Student: The target is a DUF45 domain-containing protein: MSDPTEVALTYEVEQKFAEAMPTRTLLMSEASTWLRDICEQEDLDVPHLDSHALPRRTEAVAIAETWCILINGVAPTQHTILHELAHLSCANKGHGKEFRTQLVSYIRRYVSLEHAAHLHSLFTSAQLSVEPFSATR

The starting nanobody is: QVQLVESGGGLVQAGGSLRLSCAASGFISRIDGVAWFRRAPGKEREFVAAIVFSDGKTFYTDSVKGRFTISRDHAKNTVSLQMNSLRPEDTAVYYCATRLRGLNRLYWGQGTRVTVSA

Computed backbone of the complex, before any changes:
């Protein structure tokens, strides 16, 4: 499903997105409340959200088998939280078309239309598969 | 209904070791990983360690890396947490938890108490 080149390119696009159009940085308490609100709208159980030390280059990890999101540090961005939630809602099956589509949809719904359109454009410009933007509502 | 039962807690002096076990019954074929959490008095539960069954990947909170080891005994359907070089700050009730495949919720055990004396 996700080959190493596709994974690396997806991360590269998300890095460019984060630099060009930053999303809000949240305190962990804000992140917990926001995640709960999102999960209610998405009809998902709320994942356990916790901060703890991860390897320096790892900002966060989603563990689908225990329904957890672990954040490196104490102040995640909205982008980071939605990235991990997209992994959980896609059964943590890597960084393929389904993941990218879900992430754009979450950014559209929970951050802004402008952020989502930009991210989608970056994915398509990098020739990474993603559903048409109109399908991410 | 899945049940998780922790065992192996107790009183130990600082520098000592304990081995916790998490035994599962019911729906065991739908358990794809186990995590350990702990709750110290007056604090919220915090993540300690996790193991993913499919690839054996493990995760540890920083304060326990190098001291705690999570492992699975596939034959017994148990997950263990080997806790070495214990410190008073490791004193807590330890819980195991899992998500059943196909459901989006955690199932928790009742906990086992670990007390580390100076």
């Amino acid at each position: 499903m996700s080959d190493p080149t596709e994974v690396a390119l997806t991360y590269e696009v998300e890095q460019k997105f984060a630099e060009a159009m930053p999303t809000r940085t949240l305190l962990m308490s804000e992140a917990s409340t926001w995640l709960r609100d999102i999960c209610e709208q998405e009809d998902l159980d709320v994942p356990h959200l916790d901060s703890h030390a991860l390897p320096r280059r790892t900002e966060a990890v989603a563990i689908a088998e225990t329904w957890c999101i672990l954040i490196n540090g104490v102040a995640p961005t909205q982008h980071t939280i939605l990235h991990e939630l997209a992994h959980l809602s896609c059964a943590n099956k890597g960084h393929g078309k389904e993941f990218r589509t879900q992430l754009v949809s979450y950014i559209r719904r929970y951050v802004s239309l402008e952020h989502a359109a930009h991210l989608h454009s970056l994915f398509t410009s990098a020739q990474l598969s993603v559903e048409p933007f109109s399908a991410t509502r | 209904q899945v049940q998780l039962v922790e065992s192996g807690g107790g009183l130990v002096q600082a520098g000592g070791s304990l081995r916790l076990s998490c035994a599962a019954s019911g729906f065991i074929s739908r358990i794809d990983g186990v995590a350990w959490f702990r709750r110290a008095p007056g604090k919220e539960r915090e993540f300690v360690a996790a193991i993913v069954f499919s690839d054996g990947k493990t995760f540890y909170t920083d304060s326990v890396k190098g001291r705690f080891t999570i492992s699975r005994d596939h034959a017994k359907n148990t997950v263990s947490l080997q806790m070495n070089s214990l410190r008073p700050e490791d004193t807590a009730v330890y819980y195991c938890a899992t998500r059943l495949r196909g459901l989006n919720r955690l199932y928790w055990g009742q906990g086992t108490r670990v007390t580390v004396s100076a």

Tutor: All structures and binding effects here are computed predictions, not experimental findings.

Student: Numbering sequentially along each chain, the first round changes the binder's arginine 99 to serine and arginine 105 to lysine. What happens?

Tutor: Computed binding is about unchanged, so the starting design remains the template, our running best. In CDR3, Ser99 loses arginine's hydrogen bond to the target's Ala64 backbone and touches target Thr66 instead of Trp67, but keeps the backbone bond with Glu65. Lys105, still long and positive, stays against target Asp45.

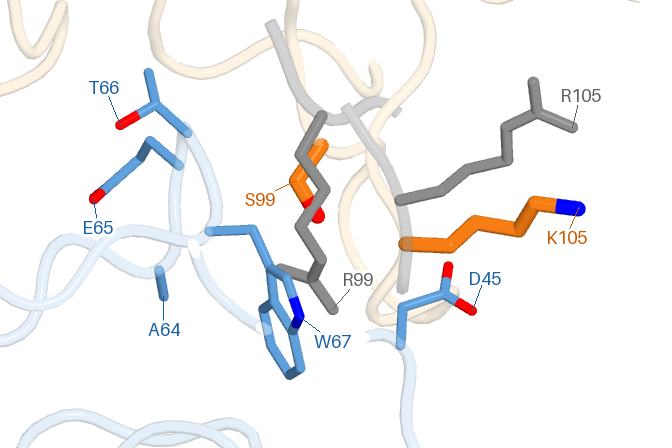
Arginine 99 to serine and arginine 105 to lysine, with old side chains gray, new ones orange, and target Asp45 and Ala64 through Trp67 blue. Throughout, dashed lines are the polar contacts of just the one model drawn; the text follows the consensus of the predictions, so the two can differ.

Student: What about valine 34 to threonine, asparagine 104 to tryptophan and arginine 105 to tyrosine?

Tutor: Computed binding goes down. The template's Val34 grazes target Thr66, while its Asn104 and Arg105 meet target Trp67 and Asp45. The variant cannot be placed reliably, so the cause is unclear.

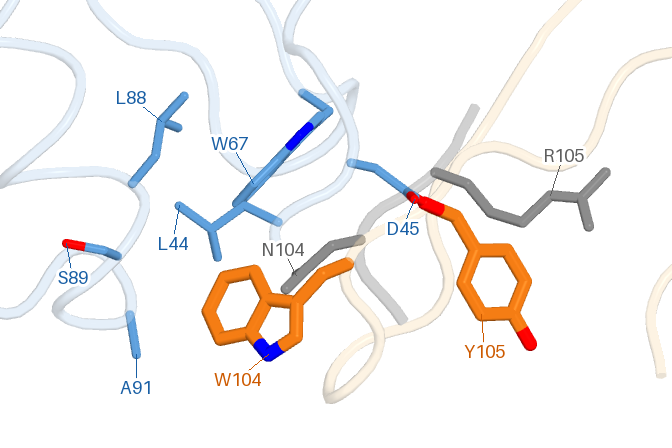
Asparagine 104 to tryptophan and arginine 105 to tyrosine, with target Asp45 and Trp67.

Student: And arginine 99 to leucine alone?

Tutor: That is predicted to weaken binding. No dependable pose emerges, and losing the bond to target Ala64 is an incomplete explanation, since serine also loses it.

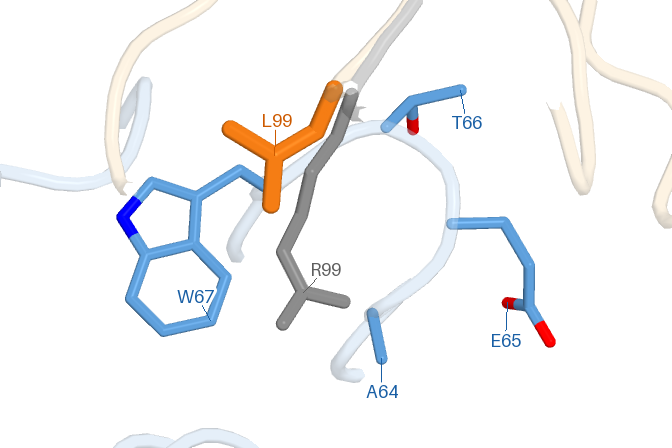
Arginine 99 to leucine, overlaid on the template's pose, with target Ala64 through Trp67.

Student: Suppose we change phenylalanine 59 to tyrosine, arginine 99 to aspartate and asparagine 104 to valine?

Tutor: Computed binding falls, and the new contacts are uncertain. The template's Phe59, in CDR2, lies against target Val61 and Ile63. A hydroxyl might suit that greasy patch poorly, or aspartate might repel target Glu65, but neither effect is isolated.

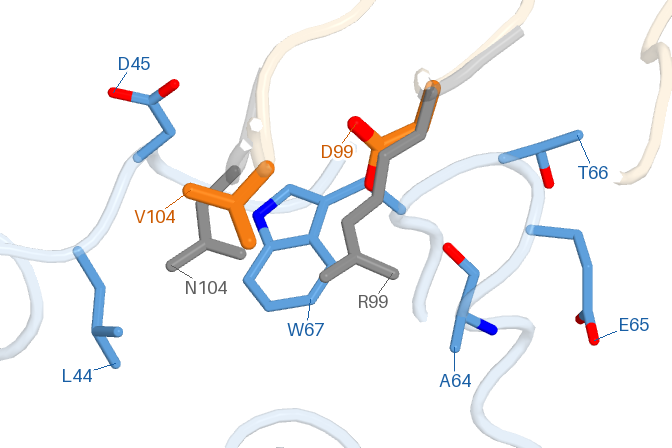
Arginine 99 to aspartate and asparagine 104 to valine, with target Glu65 and Trp67.

Student: What does glycine 33 to alanine do?

Tutor: It is predicted to weaken binding, leaving no trustworthy pose. Gly33, in CDR1, only brushes target Glu65 and Thr66. Perhaps space is tight, or the loop needs a backbone shape that favors glycine.

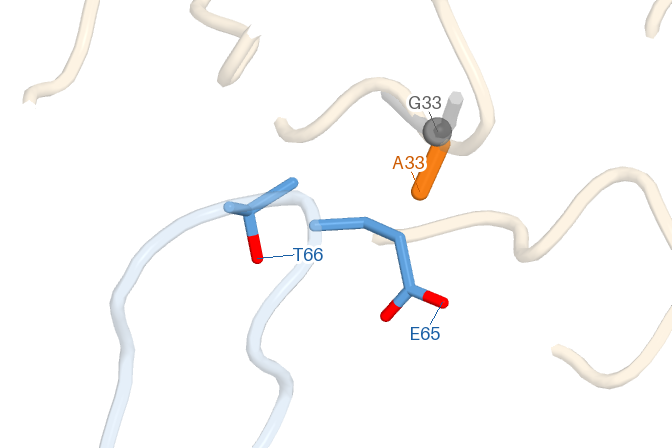
Glycine 33 to alanine, with target Glu65 and Thr66.

Student: How about leucine 103 to glutamate with asparagine 104 to histidine?

Tutor: Computed binding goes up, and this becomes the template. His104 keeps the contact with target Trp67 and also reaches Leu44, while the binder's Arg99 settles against target Ala64. Neither residue at binder position 103 makes lasting contact, so the histidine ring may be responsible, though the pair is not separated.

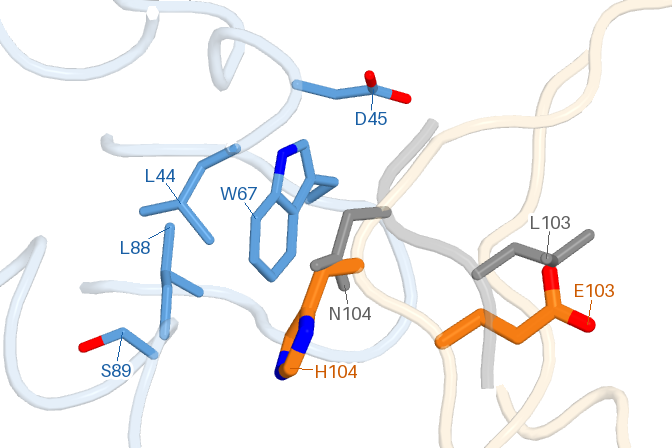
Leucine 103 to glutamate and asparagine 104 to histidine, with target Leu44 and Trp67.

Student: What follows from alanine 35 to isoleucine, lysine 57 to glutamine and arginine 99 to proline?

Tutor: Together they are predicted to strengthen binding, and all enter the template. Ile35 offers target Thr66 a larger nonpolar partner, while binder position 57 has no persistent contact either way. Pro99 gives up arginine's hydrogen bonds and rests against target Glu65 and Trp67.

The pose also shifts. The binder's Phe47 gains contact with target His48, its Ala50 meets target Thr66, and its Leu106 forms a backbone hydrogen bond to target Asp45. Meanwhile, framework Phe37 leaves target His48 and Cys68, and Phe47 loses its backbone bond to target Asp50. The gain may reflect this whole rearrangement.

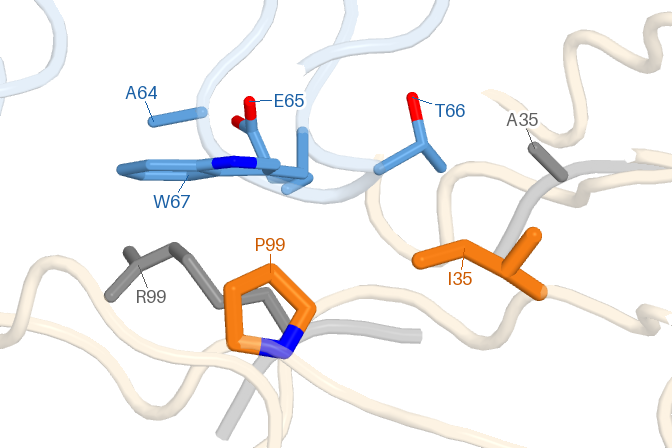
Arginine 99 to proline and alanine 35 to isoleucine, with target Ala64 through Trp67.

Student: What about glycine 33 to histidine, glutamate 103 to arginine and histidine 104 to asparagine?

Tutor: Computed binding drops sharply, with no reliable placement. In the shifted template, His104 touches target Ser89, a contact that could be disturbed. Replacing the binder's Gly33 is also suspect, given the alanine result.

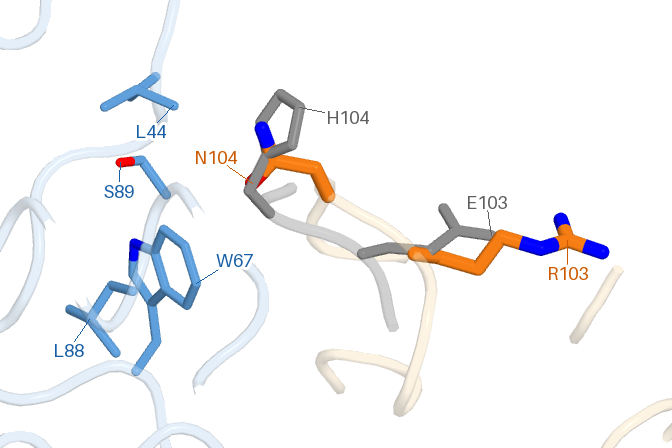
Histidine 104 to asparagine and glutamate 103 to arginine, overlaid on the template's pose, with target Leu88 and Ser89.

Student: And valine 34 to isoleucine, glutamine 57 to glutamate and proline 99 to arginine?

Tutor: This round is predicted to weaken binding greatly. It removes the proline lying against target Glu65 and Trp67 and alters two positions with little or no contact. Without a credible pose, the blame cannot be divided.

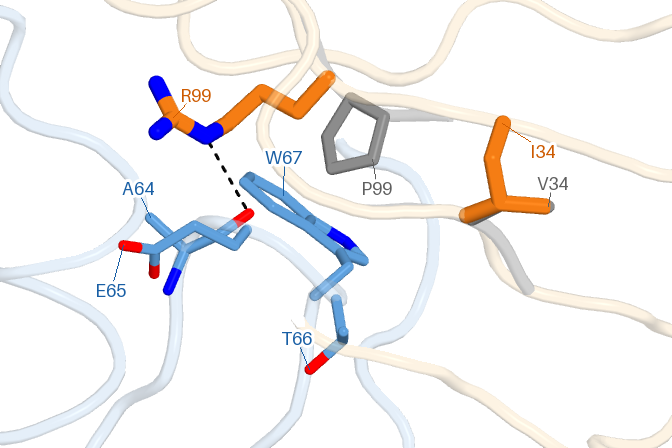
Proline 99 to arginine and valine 34 to isoleucine, with target Ala64 through Trp67.

Student: How does alanine 50 to tyrosine fare?

Tutor: Computed binding goes down steeply. The binder's Ala50 already touches target Thr66 with only a methyl side chain, so an aromatic ring probably lacks room, although the variant's geometry is uncertain.

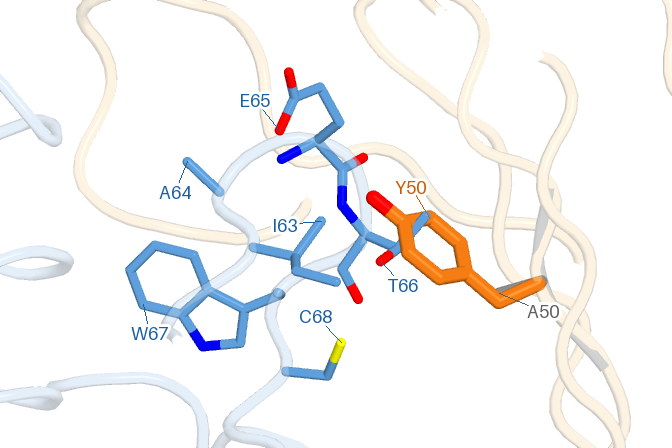
Alanine 50 to tyrosine, overlaid on the template's pose, with target Ile63 through Cys68.

Student: What happens with leucine 106 to tryptophan?

Tutor: Binding is predicted to weaken greatly, and no convincing pose remains. The binder's Leu106 nestles against target Asp45 and Trp67. A bulky indole may spoil that fit and displace the backbone bond to Asp45.

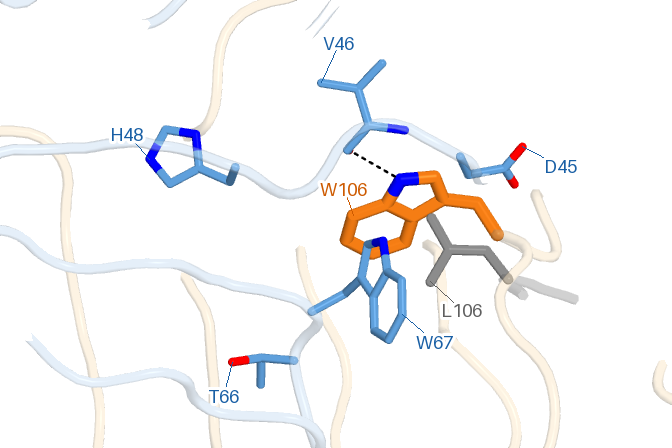
Leucine 106 to tryptophan, with target Asp45, His48 and Trp67.

Student: Suppose we combine alanine 50 to methionine, phenylalanine 59 to tyrosine and proline 99 to glutamine?

Tutor: Computed binding falls a long way. All three replaced residues touch the target, with Phe59 now against target His52, Ile63 and Leu70. Methionine might crowd target Thr66, as tyrosine may, but the new contacts are unresolved.

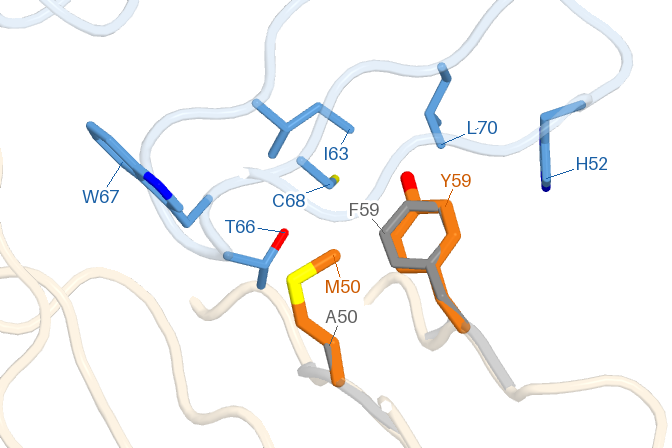
Phenylalanine 59 to tyrosine and alanine 50 to methionine, overlaid on the template's pose, with target His52, Ile63, Thr66 and Leu70.

Student: And glycine 33 to leucine with phenylalanine 59 to isoleucine?

Tutor: The pair is predicted to weaken binding severely, with no dependable placement. Isoleucine may not span target His52, Ile63 and Leu70 as the flat ring does, but losing the glycine could also explain it.

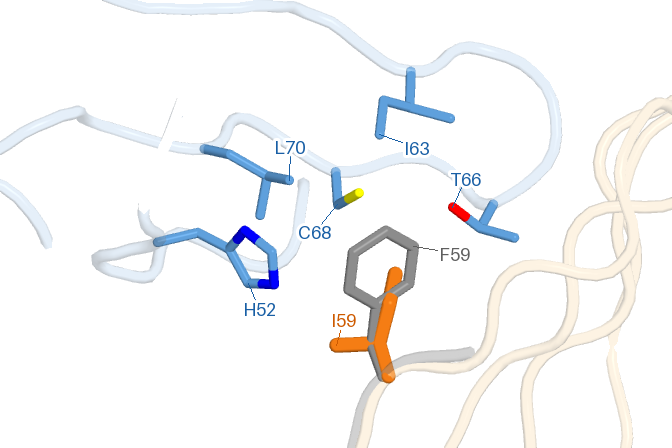
Phenylalanine 59 to isoleucine, overlaid on the template's pose, with target His52, Ile63 and Leu70.

Student: What does histidine 104 to alanine do?

Tutor: Computed binding goes up sharply, making this the template. Ala104 touches target Ser89 just as histidine does, so the contacts do not explain the gain. Possibly a small side chain fits more easily in the shifted pose.

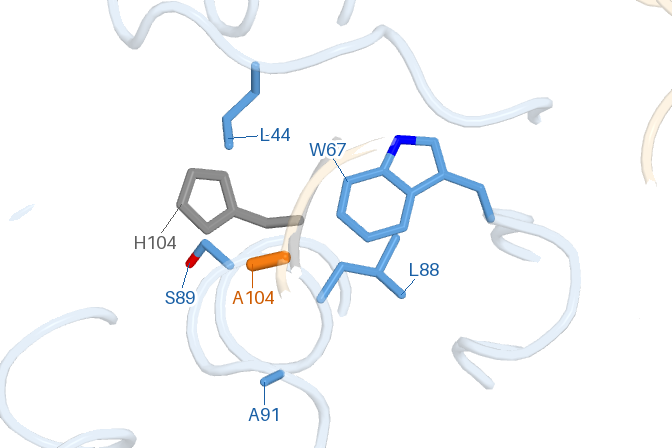
Histidine 104 to alanine, with target Leu44, Trp67 and Ser89.

Student: How about valine 52 to asparagine, proline 99 to arginine and alanine 104 to tryptophan?

Tutor: Computed binding goes down, so the template stays. Asn52 keeps valine's contact with target Glu65, Arg99 trades Glu65 for target Ala64 and Trp67, and Trp104 reaches target Leu44 as well as Ser89. The binder's Phe59 and Trp108 gain contacts with target Thr66 and Asp45, respectively. However, its Asp32 now sits close to target Glu65, and repulsion between these negative charges may outweigh the added packing.

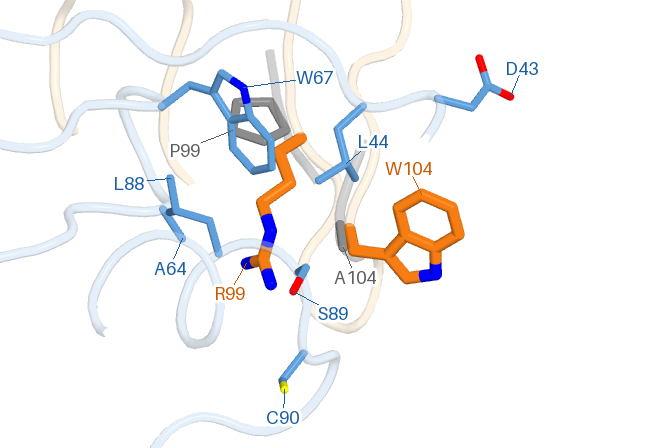
Alanine 104 to tryptophan and proline 99 to arginine, with target Leu44, Ala64, Trp67 and Ser89.

Student: Which design is best overall?

Tutor: The one carrying alanine 35 to isoleucine, lysine 57 to glutamine, arginine 99 to proline, leucine 103 to glutamate and asparagine 104 to alanine. Its interface is confidently modelled, and its predicted binding is far stronger than at the start.

Its sequence is: QVQLVESGGGLVQAGGSLRLSCAASGFISRIDGVIWFRRAPGKEREFVAAIVFSDGQTFYTDSVKGRFTISRDHAKNTVSLQMNSLRPEDTAVYYCATPLRGEARLYWGQGTRVTVSA

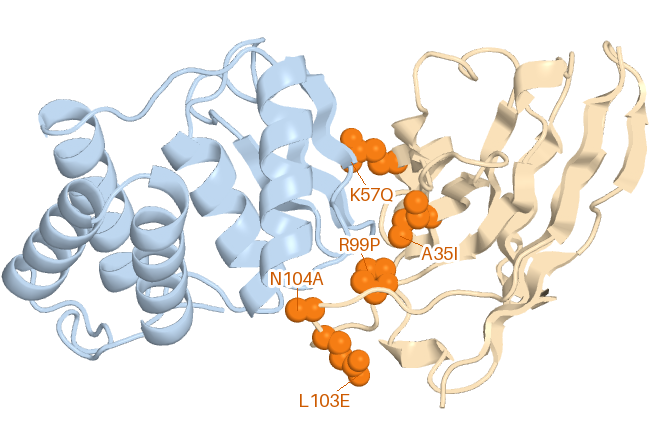
The final complex, with the target pale blue, the binder pale orange and side chains that differ from the start as orange spheres.

Student: So what does this target want from a binder?

Tutor: The predictions favor compact, nonpolar side chains along the target's Glu65 to Trp67 stretch. The binder's Val52 and Pro99 meet Glu65, its Ile35 and Ala50 meet Thr66, and its Leu106 meets Trp67 while bonding through its backbone to target Asp45. Aromatic rings extend the interface, with binder Phe47 on target His48 and binder Phe59 on target Ile63 and Leu70. Framework Glu44 adds a salt bridge to target Arg36.

Single substitutions give the clearest support to the binder's Gly33, Ala50, Ala104 and Leu106, whereas Ile35 and Pro99 are favored only as part of a group. The predictions argue against extra bulk at those first four positions and, more tentatively, against replacing binder Phe59 or pressing negative charge toward target Glu65.